Fitting a minibinder to a YHS domain-containing protein

The target is a YHS domain-containing protein from Rhodobacterales, or possibly one domain of it: MKHLILGAVCALAMAFGSTTVQAADDYTDHVVNSTSRGLAMDGFDPVAYFVEGKPAKGNQAFRADHKGRTWLFASTKNRNTFLAAPDSYAPQNNGWCAWAVAHGYAAEVDFIDGWFIAEDKLYVTWSADVKERFLKDKDALLAQSQANWDNVHAGLQDGSVKFVAHSQRPNLGFIHPQQLPES

The starting design is a helical minibinder of 66 residues: MSEFKAFVEIMWHPMLVGTPQPTKLLRKELKEFKEFVKENWDKLSEENRKIAEKMIKLAEEFLKKN

Folding the sequences together gives this model.
């Protein structure tokens, strides 16, 4: 008994005490273009796009944890709808820009004007204008984004793919401070 | 007009991201932008024509260096 207990305690301690790694990398890239980390979709309610046909900001009173991120909802009903079928409502490409993924990279998105639903799935894009360009070639670009997602996702995880932030968005008259003269 | 704004908004992404082939992506976008500008020149404002010319020049200079 005592020699078995001693050996089991050492083995169990070594087997279980070695890591505190949490559900990191379920969404290695979260579409949060605010200072709030761990918040999916910058707090926009993923269900509202389907049931109301428009964006809605979620409320801290109606939240759920899913795949290592906090999701906010506009109502208890929307939260319950999401929890019953998360993959039906979570945005494709982990909330990265569908245009960017279709072209092998990642970019932040506009949750207000850059969204659309296709094939009963939520997609998000960089801006309203990029969404319009995407939709002019929708079937081909959807197929490209679906084909590219695994590689983009792996690249974001290992650092071989970077994402473009809205804070880097080009000014119409200026892209590099030293390169454009005063008009 | 929406298409023009989309080009201007995203054509620089390849210079900022860690895509494996940023010059290949930029060459593709530049080719498409030049075609769009040529086909729509008469529909562009004077201001947007100047922006298009500047964008093309900057992209070509980037591609010569990379």
């Amino acid at each position: 008994m005592k020699h078995l207990i001693l050996g089991a305690v050492c083995a169990l301690a070594m087997a279980f005490g070695s890591t505190t790694v949490q559900a990191a990398d379920d969404y290695t890239d979260h579409v949060v273009n605010s200072t709030s980390r761990g918040l999916a979709m910058d707090g926009f309610d993923p269900v509202a796009y389907f049931v109301e046909g428009k964006p809605a900001k979620g409320n801290q009173a109606f939240r759920a944890d899913h795949k290592g991120r906090t999701w906010l909802f506009a109502s208890t009903k929307n939260r319950n709808t999401f929890l019953a079928a998360p993959d039906s409502y979570a945005p494709q490409n982990n909330g990265w820009c569908a245009w960017a993924v279709a072209h092998g990279y990642a970019a932040e998105v506009d949750f207000i004007d850059g969204w659309f639903i296709a094939e009963d799935k939520l997609y998000v894009t960089w801006s309203a204008d990029v969404k319009e360009r995407f939709l002019k070639d929708k079937d081909a670009l959807l197929a490209q984004s679906q084909a590219n997602w695994d590689n983009v996702h792996a690249g974001l995880q290992d650092g071989s793919v970077k994402f473009v932030a809205h804070s880097q968005r080009p000014n119409l008259g200026f892209i590099h401070p030293q390169q454009l003269p005063e008009s | 007009m929406s298409e023009f704004k989309a080009f201007v908004e995203i054509m620089w992404h390849p210079m900022l991201v860690g895509t494996p082939q940023p010059t290949k992506l930029l060459r593709k976008e530049l080719k498409e932008f030049k075609e769009f500008v040529k086909e729509n020149w008469d529909k562009l404002s004077e201001e947007n024509r100047k922006i298009a010319e500047k964008m093309i020049k900057l992209a070509e200079e980037f591609l010569k260096k990379n």

The binder's first helix lies across target W99, Y105, W126, V130 and V164, a hydrophobic surface bordered by the charges of target D129, E132, R133 and K136. The second helix reaches target H103, Y105 and R133. Any residue numbered above 66 belongs to the target, and all replacements are in the binder.

Every structure here, and every gain, loss or lack of change, is estimated by computation rather than measured. Each candidate is made from, and compared with, the best design so far, called the template.

Candidate 1. L16V shortens a first-helix leucine that rests against target Q168. The modelled interface improves, and this becomes the template. The valine only grazes Q168, so new contacts do not explain the gain. A smaller side chain may simply fit this spot more easily.

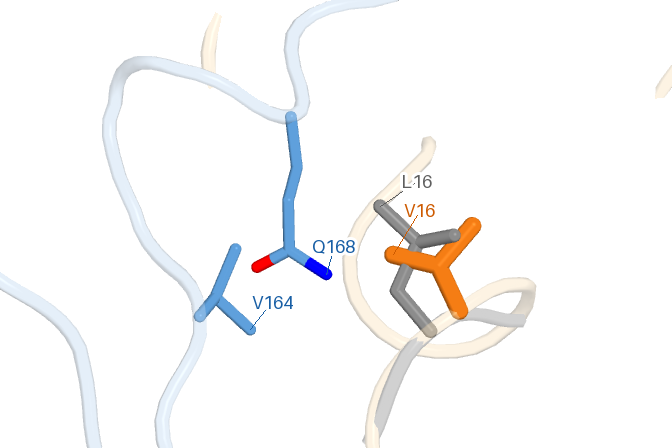
L16V beside target V164 and Q168, with the old side chain in gray, the new one in orange and target residues in blue. Throughout, dashed lines are the polar contacts of just the one model drawn; the discussion ignores those that don't recur across predictions.

Candidate 2. K5Y/H13M replaces a lysine lying against target D129 and a histidine that hydrogen-bonds to Y105 while packing against Y105, W126 and V164. The pair is expected to reduce affinity sharply. Y5 still meets D129 and M13 keeps the same neighbors, but the hydrogen bond to Y105 disappears. Losing that bond, or the positive charge near D129, could be responsible.

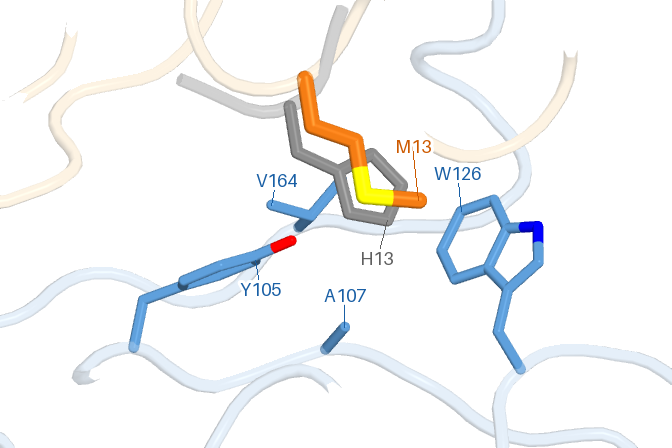
H13M with target Y105, A107, W126 and V164.

Candidate 3. H13E changes only that histidine, in its niche among target Y105, W126 and V164. The modelled interface deteriorates badly. Glutamate keeps a hydrogen bond to Y105 but loses W126, as does binder I10. Since methionine supplies packing without the bond, and glutamate the bond with less packing, histidine probably suits this niche by offering both. A negative charge among hydrophobic residues may add to the cost.

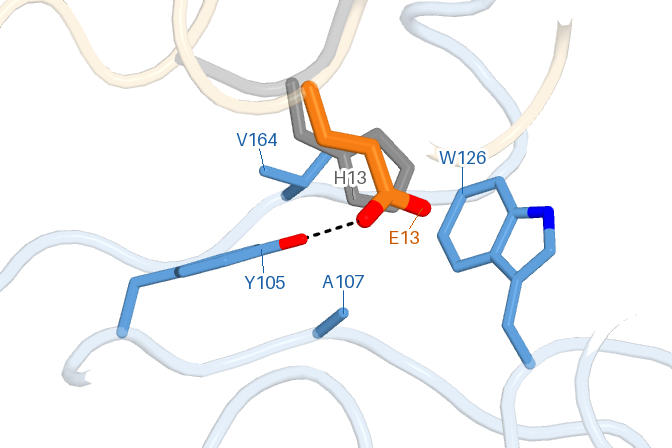
H13E with target Y105, A107, W126 and V164.

Candidate 4. A6K/W12I/E29K alters an alanine tucked against target D129, V130 and R133, a tryptophan spread over W126, V164 and Q168 to P170, and a glutamate salt-bridged to R133. Together they are expected to hurt greatly. The binder can no longer be placed reliably, so its new contacts are unknown. Crowding at position 6, a smaller surface at 12 and repulsion between K29 and R133 are all plausible causes.

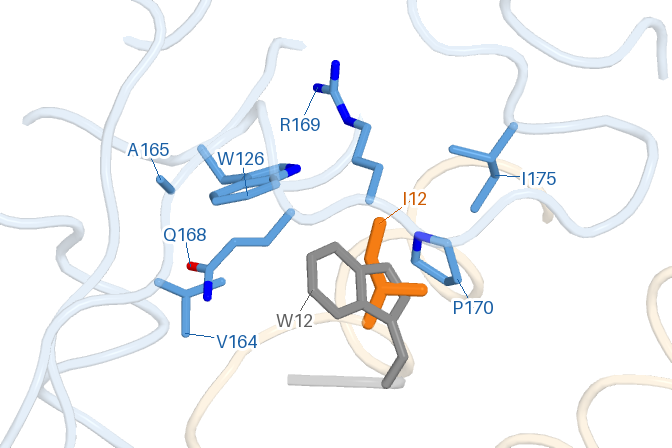
W12I, laid onto the template's pose, with target W126, V164, Q168, R169 and P170 among the residues drawn.

Candidate 5. F7D/M55V replaces a phenylalanine resting on target R133 and a third-helix methionine touching L172 and F174. Predicted affinity falls steeply. D7 forms a salt bridge with R133, but binder E32 loses its own, and V55 no longer reaches F174. The likely lesson is that exchanging one salt bridge for another does not repay lost hydrophobic packing.

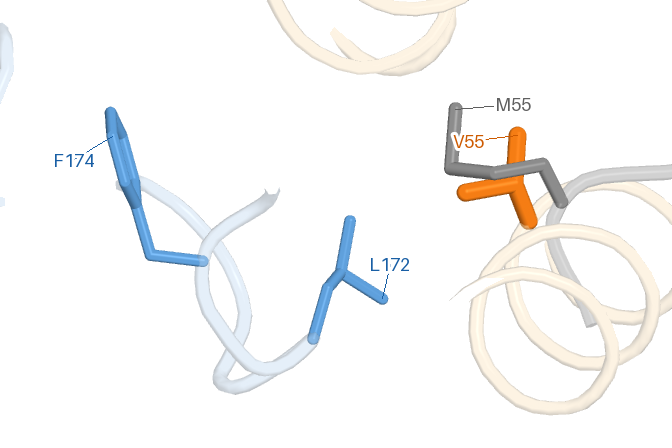
M55V with target L172 and F174.

Candidate 6. E29S/K54P removes a second-helix glutamate paired with target R133 and a third-helix lysine that skims L172 and G173. The modelled interface is much the worse for it. S29 hydrogen-bonds to H103 instead of pairing with R133, and P54 makes no lasting contact. Proline lacks the backbone NH that a helix needs, so a disturbed helix could matter as much as the missing salt bridge.

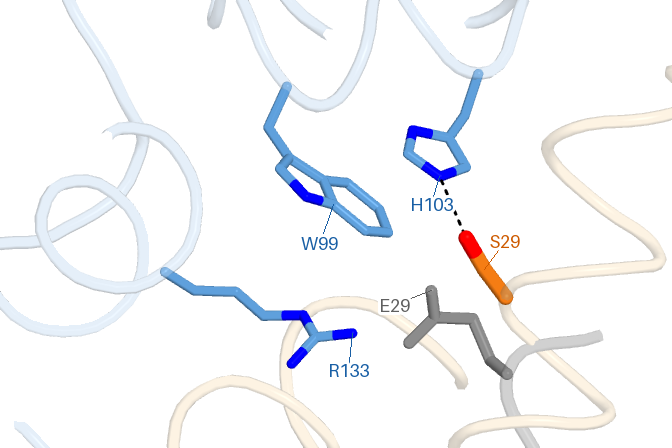
E29S with target W99, H103 and R133.

Candidate 7. F7M/E9M/E29L changes two partners of target R133, along with E9, which hydrogen-bonds to S127 but lies near the like charge of D129. This combination is expected to hurt. M9 packs against W126, P177 and L180, and L29 against W99, while M7 hardly reaches R133. The added hydrophobic contacts apparently do not make up for the lost polar bonds and aromatic ring.

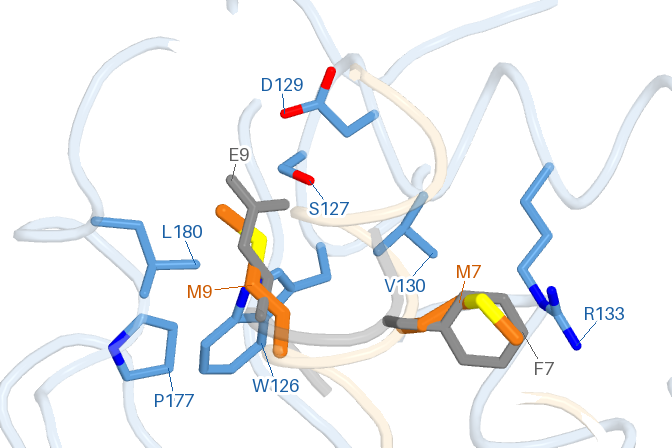
E9M and F7M with target W126, S127, D129, V130, R133, P177 and L180.

Candidate 8. F7R/H13E/I51T replaces the ring on target R133, the histidine bonded to Y105 and a third-helix isoleucine against F174. A large reduction in affinity is expected. No dependable binding arrangement emerges. H13E, damaging on its own, may be explanation enough, although R7 would also bring a positive charge toward R133.

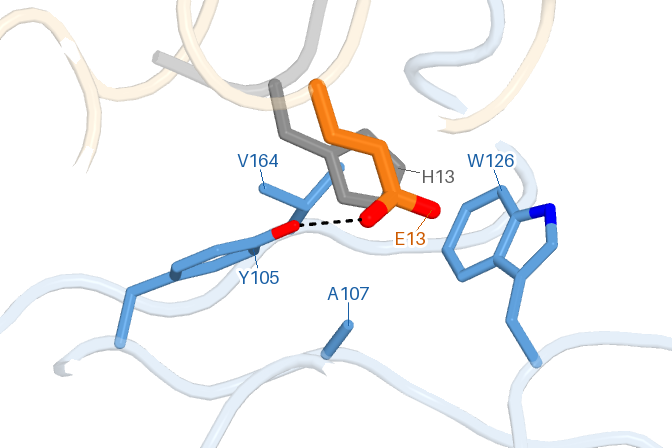
H13E with target Y105, A107, W126 and V164.

Candidate 9. E9Q/L58V alters the glutamate beside target S127 and D129, and a third-helix leucine touching L172. The pair is expected to enhance affinity and is carried forward as the new template. Q9 hydrogen-bonds to both S127 and D129 and packs against D129, P177 and Q178, while V58 still meets L172. Glutamine has nearly the shape of glutamate but is neutral and can donate hydrogen bonds. Turning repulsion into a bond is thus the likeliest reason, though L58V may contribute.

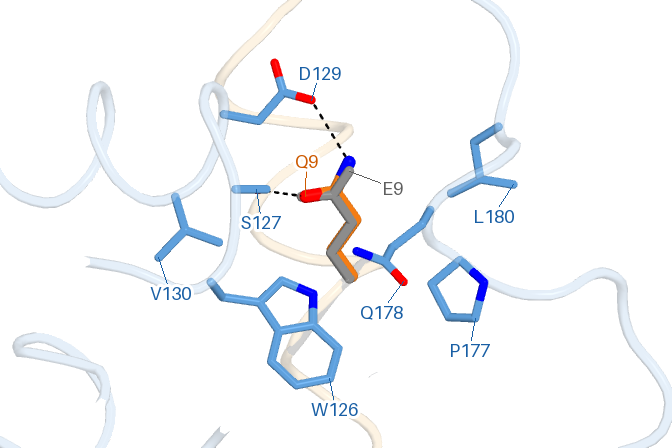
E9Q with target W126, S127, D129, V130, P177, Q178 and L180.

Candidate 10. F62Y adds a hydroxyl to a third-helix ring that has no regular contact with the target. The modelled interface is essentially unchanged, and the template keeps F62. The tyrosine finds no partner on the target either, which presumably explains the neutral result.

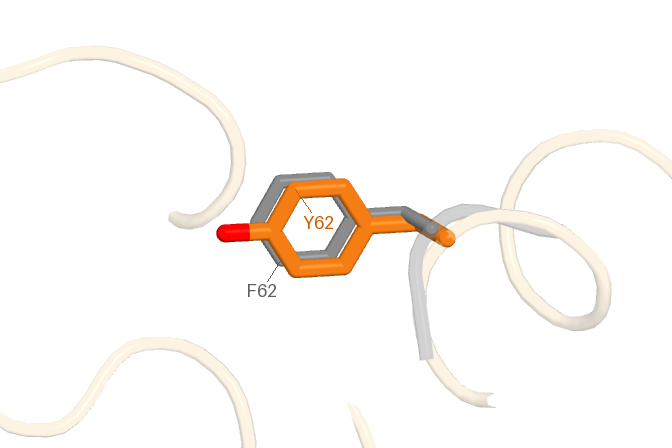
F62Y, with no target residue close enough to be drawn.

Candidate 11. A6P replaces the first-helix alanine nestled against target D129, V130 and R133. By itself it is expected to hurt severely. The binder shifts and P6 sits out of contact. Binder S2 and Q9 lose interactions with D129, and I10 comes away from W126. Proline probably distorts the helix just where it lies close to the target.

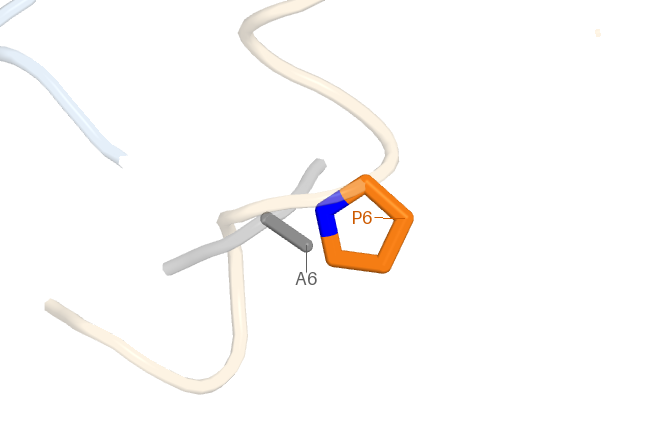
A6P, with the old binder laid onto the new pose and no target residue close enough to be drawn.

Candidate 12. I10V/W12M/V16T changes an isoleucine against target W99, W126 and V130, the tryptophan on W126, V164, Q168 and P170, and a valine now touching V164. The modelled interface deteriorates. Both V10 and M12 miss W126, the methionine lying instead against P170, L172, I175 and P177. T16 gains Q168 and P170. Poorer coverage of W126 is a reasonable explanation, although the three effects cannot be separated.

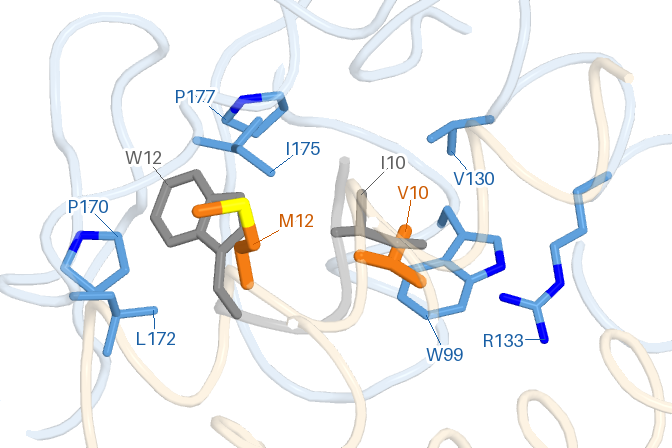
W12M and I10V with target W99, V130, R133, P170, L172, I175 and P177.

Candidate 13. M15F/L25E/E47D involves a methionine with no stable target contact, a second-helix leucine against H103 and Y105, and a glutamate just brushing P181. These are expected to reduce affinity substantially. The binder's position becomes uncertain. L25E is the natural suspect, since it puts a charge where a hydrophobic side chain covered two rings, but it is not tested alone.

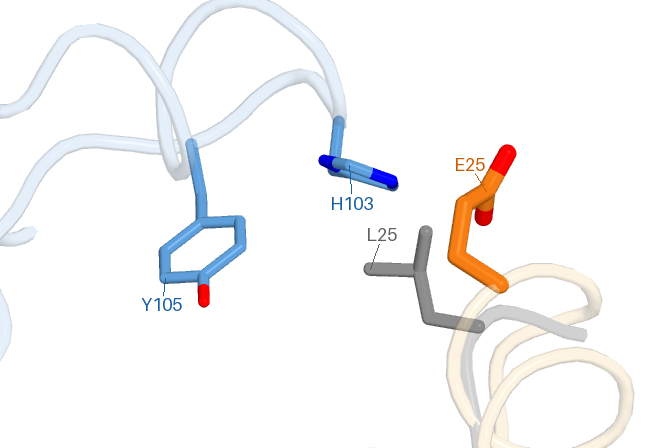
L25E, laid onto the template's pose, with target H103 and Y105.

Candidate 14. Q9E/W12F/H13M replaces the glutamine bonded to target S127 and D129, the tryptophan reaching from W126 to P170, and the histidine bonded to Y105. The modelled interface deteriorates markedly. F12 keeps the tryptophan's partners and E9 gains a salt bridge with R169, but E9 again faces the negative D129 and M13 lacks the Y105 bond. The binder also shifts, taking I10 off W126 and V130. These losses seem to outweigh the new ion pair.

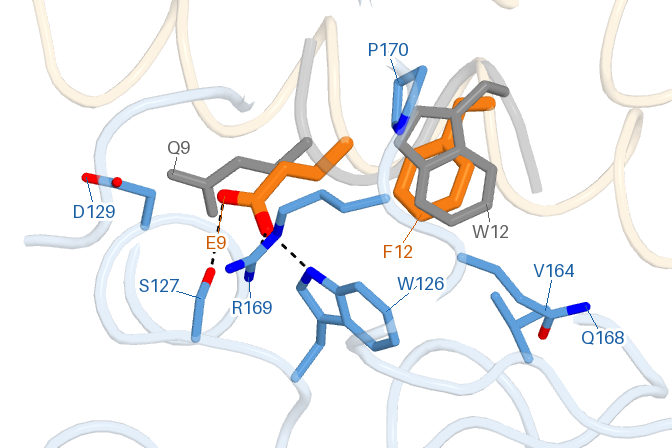
W12F and Q9E with target W126, S127, D129, V164, Q168, R169 and P170.

Candidate 15. F7Y/V17I/P22M alters the ring on target R133, a valine in marginal contact with K162, and a second-helix proline that does not regularly reach the target. The set is expected to help, and it becomes the template. Y7 stays packed on R133 and adds a hydrogen bond to it. I17 meets Y105 and V164, and M22 also settles on Y105, which binder T19 leaves. Each replacement adds an interaction, so all three may share in the gain.

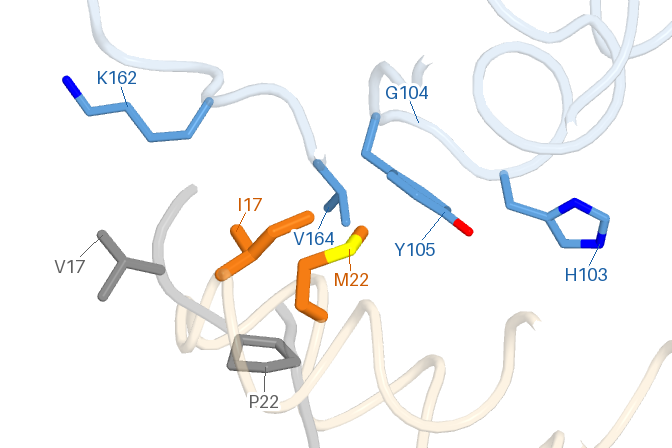
V17I and P22M with target H103, G104, Y105, K162 and V164.

Candidate 15 is the best design overall. It carries F7Y/E9Q/L16V/V17I/P22M/L58V, and its confidently modelled interface is predicted to be far better than that of the starting design.

Its sequence is: MSEFKAYVQIMWHPMVIGTPQMTKLLRKELKEFKEFVKENWDKLSEENRKIAEKMIKVAEEFLKKN

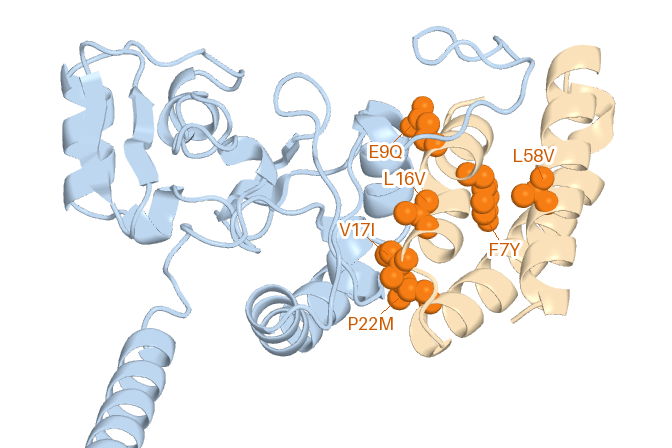
The final complex, with the target in pale blue, the binder in pale orange and side chains that differ from the start as orange spheres.

The predictions favor a binder whose first helix covers the target's hydrophobic surface closely. That means a small, helix-friendly alanine at position 6, isoleucine at 10 and tryptophan at 12 against target W126, and histidine at 13 to combine packing with a hydrogen bond to Y105. Hydrophobic side chains at 17, 22 and 25 surround Y105, while valine is preferred to leucine at 16. Along the charged border, the favored arrangement is a neutral hydrogen-bond donor at 9 for target S127 and D129, with tyrosine at 7 and glutamates at 29 and 32 for R133.

The predictions disfavor proline at 6 and glutamate at 13 most directly, since each is tested alone. Combined replacements also suggest avoiding a negative charge beside target D129, positive charges near R133, a charge at 25, and new salt bridges that come at the expense of hydrophobic packing.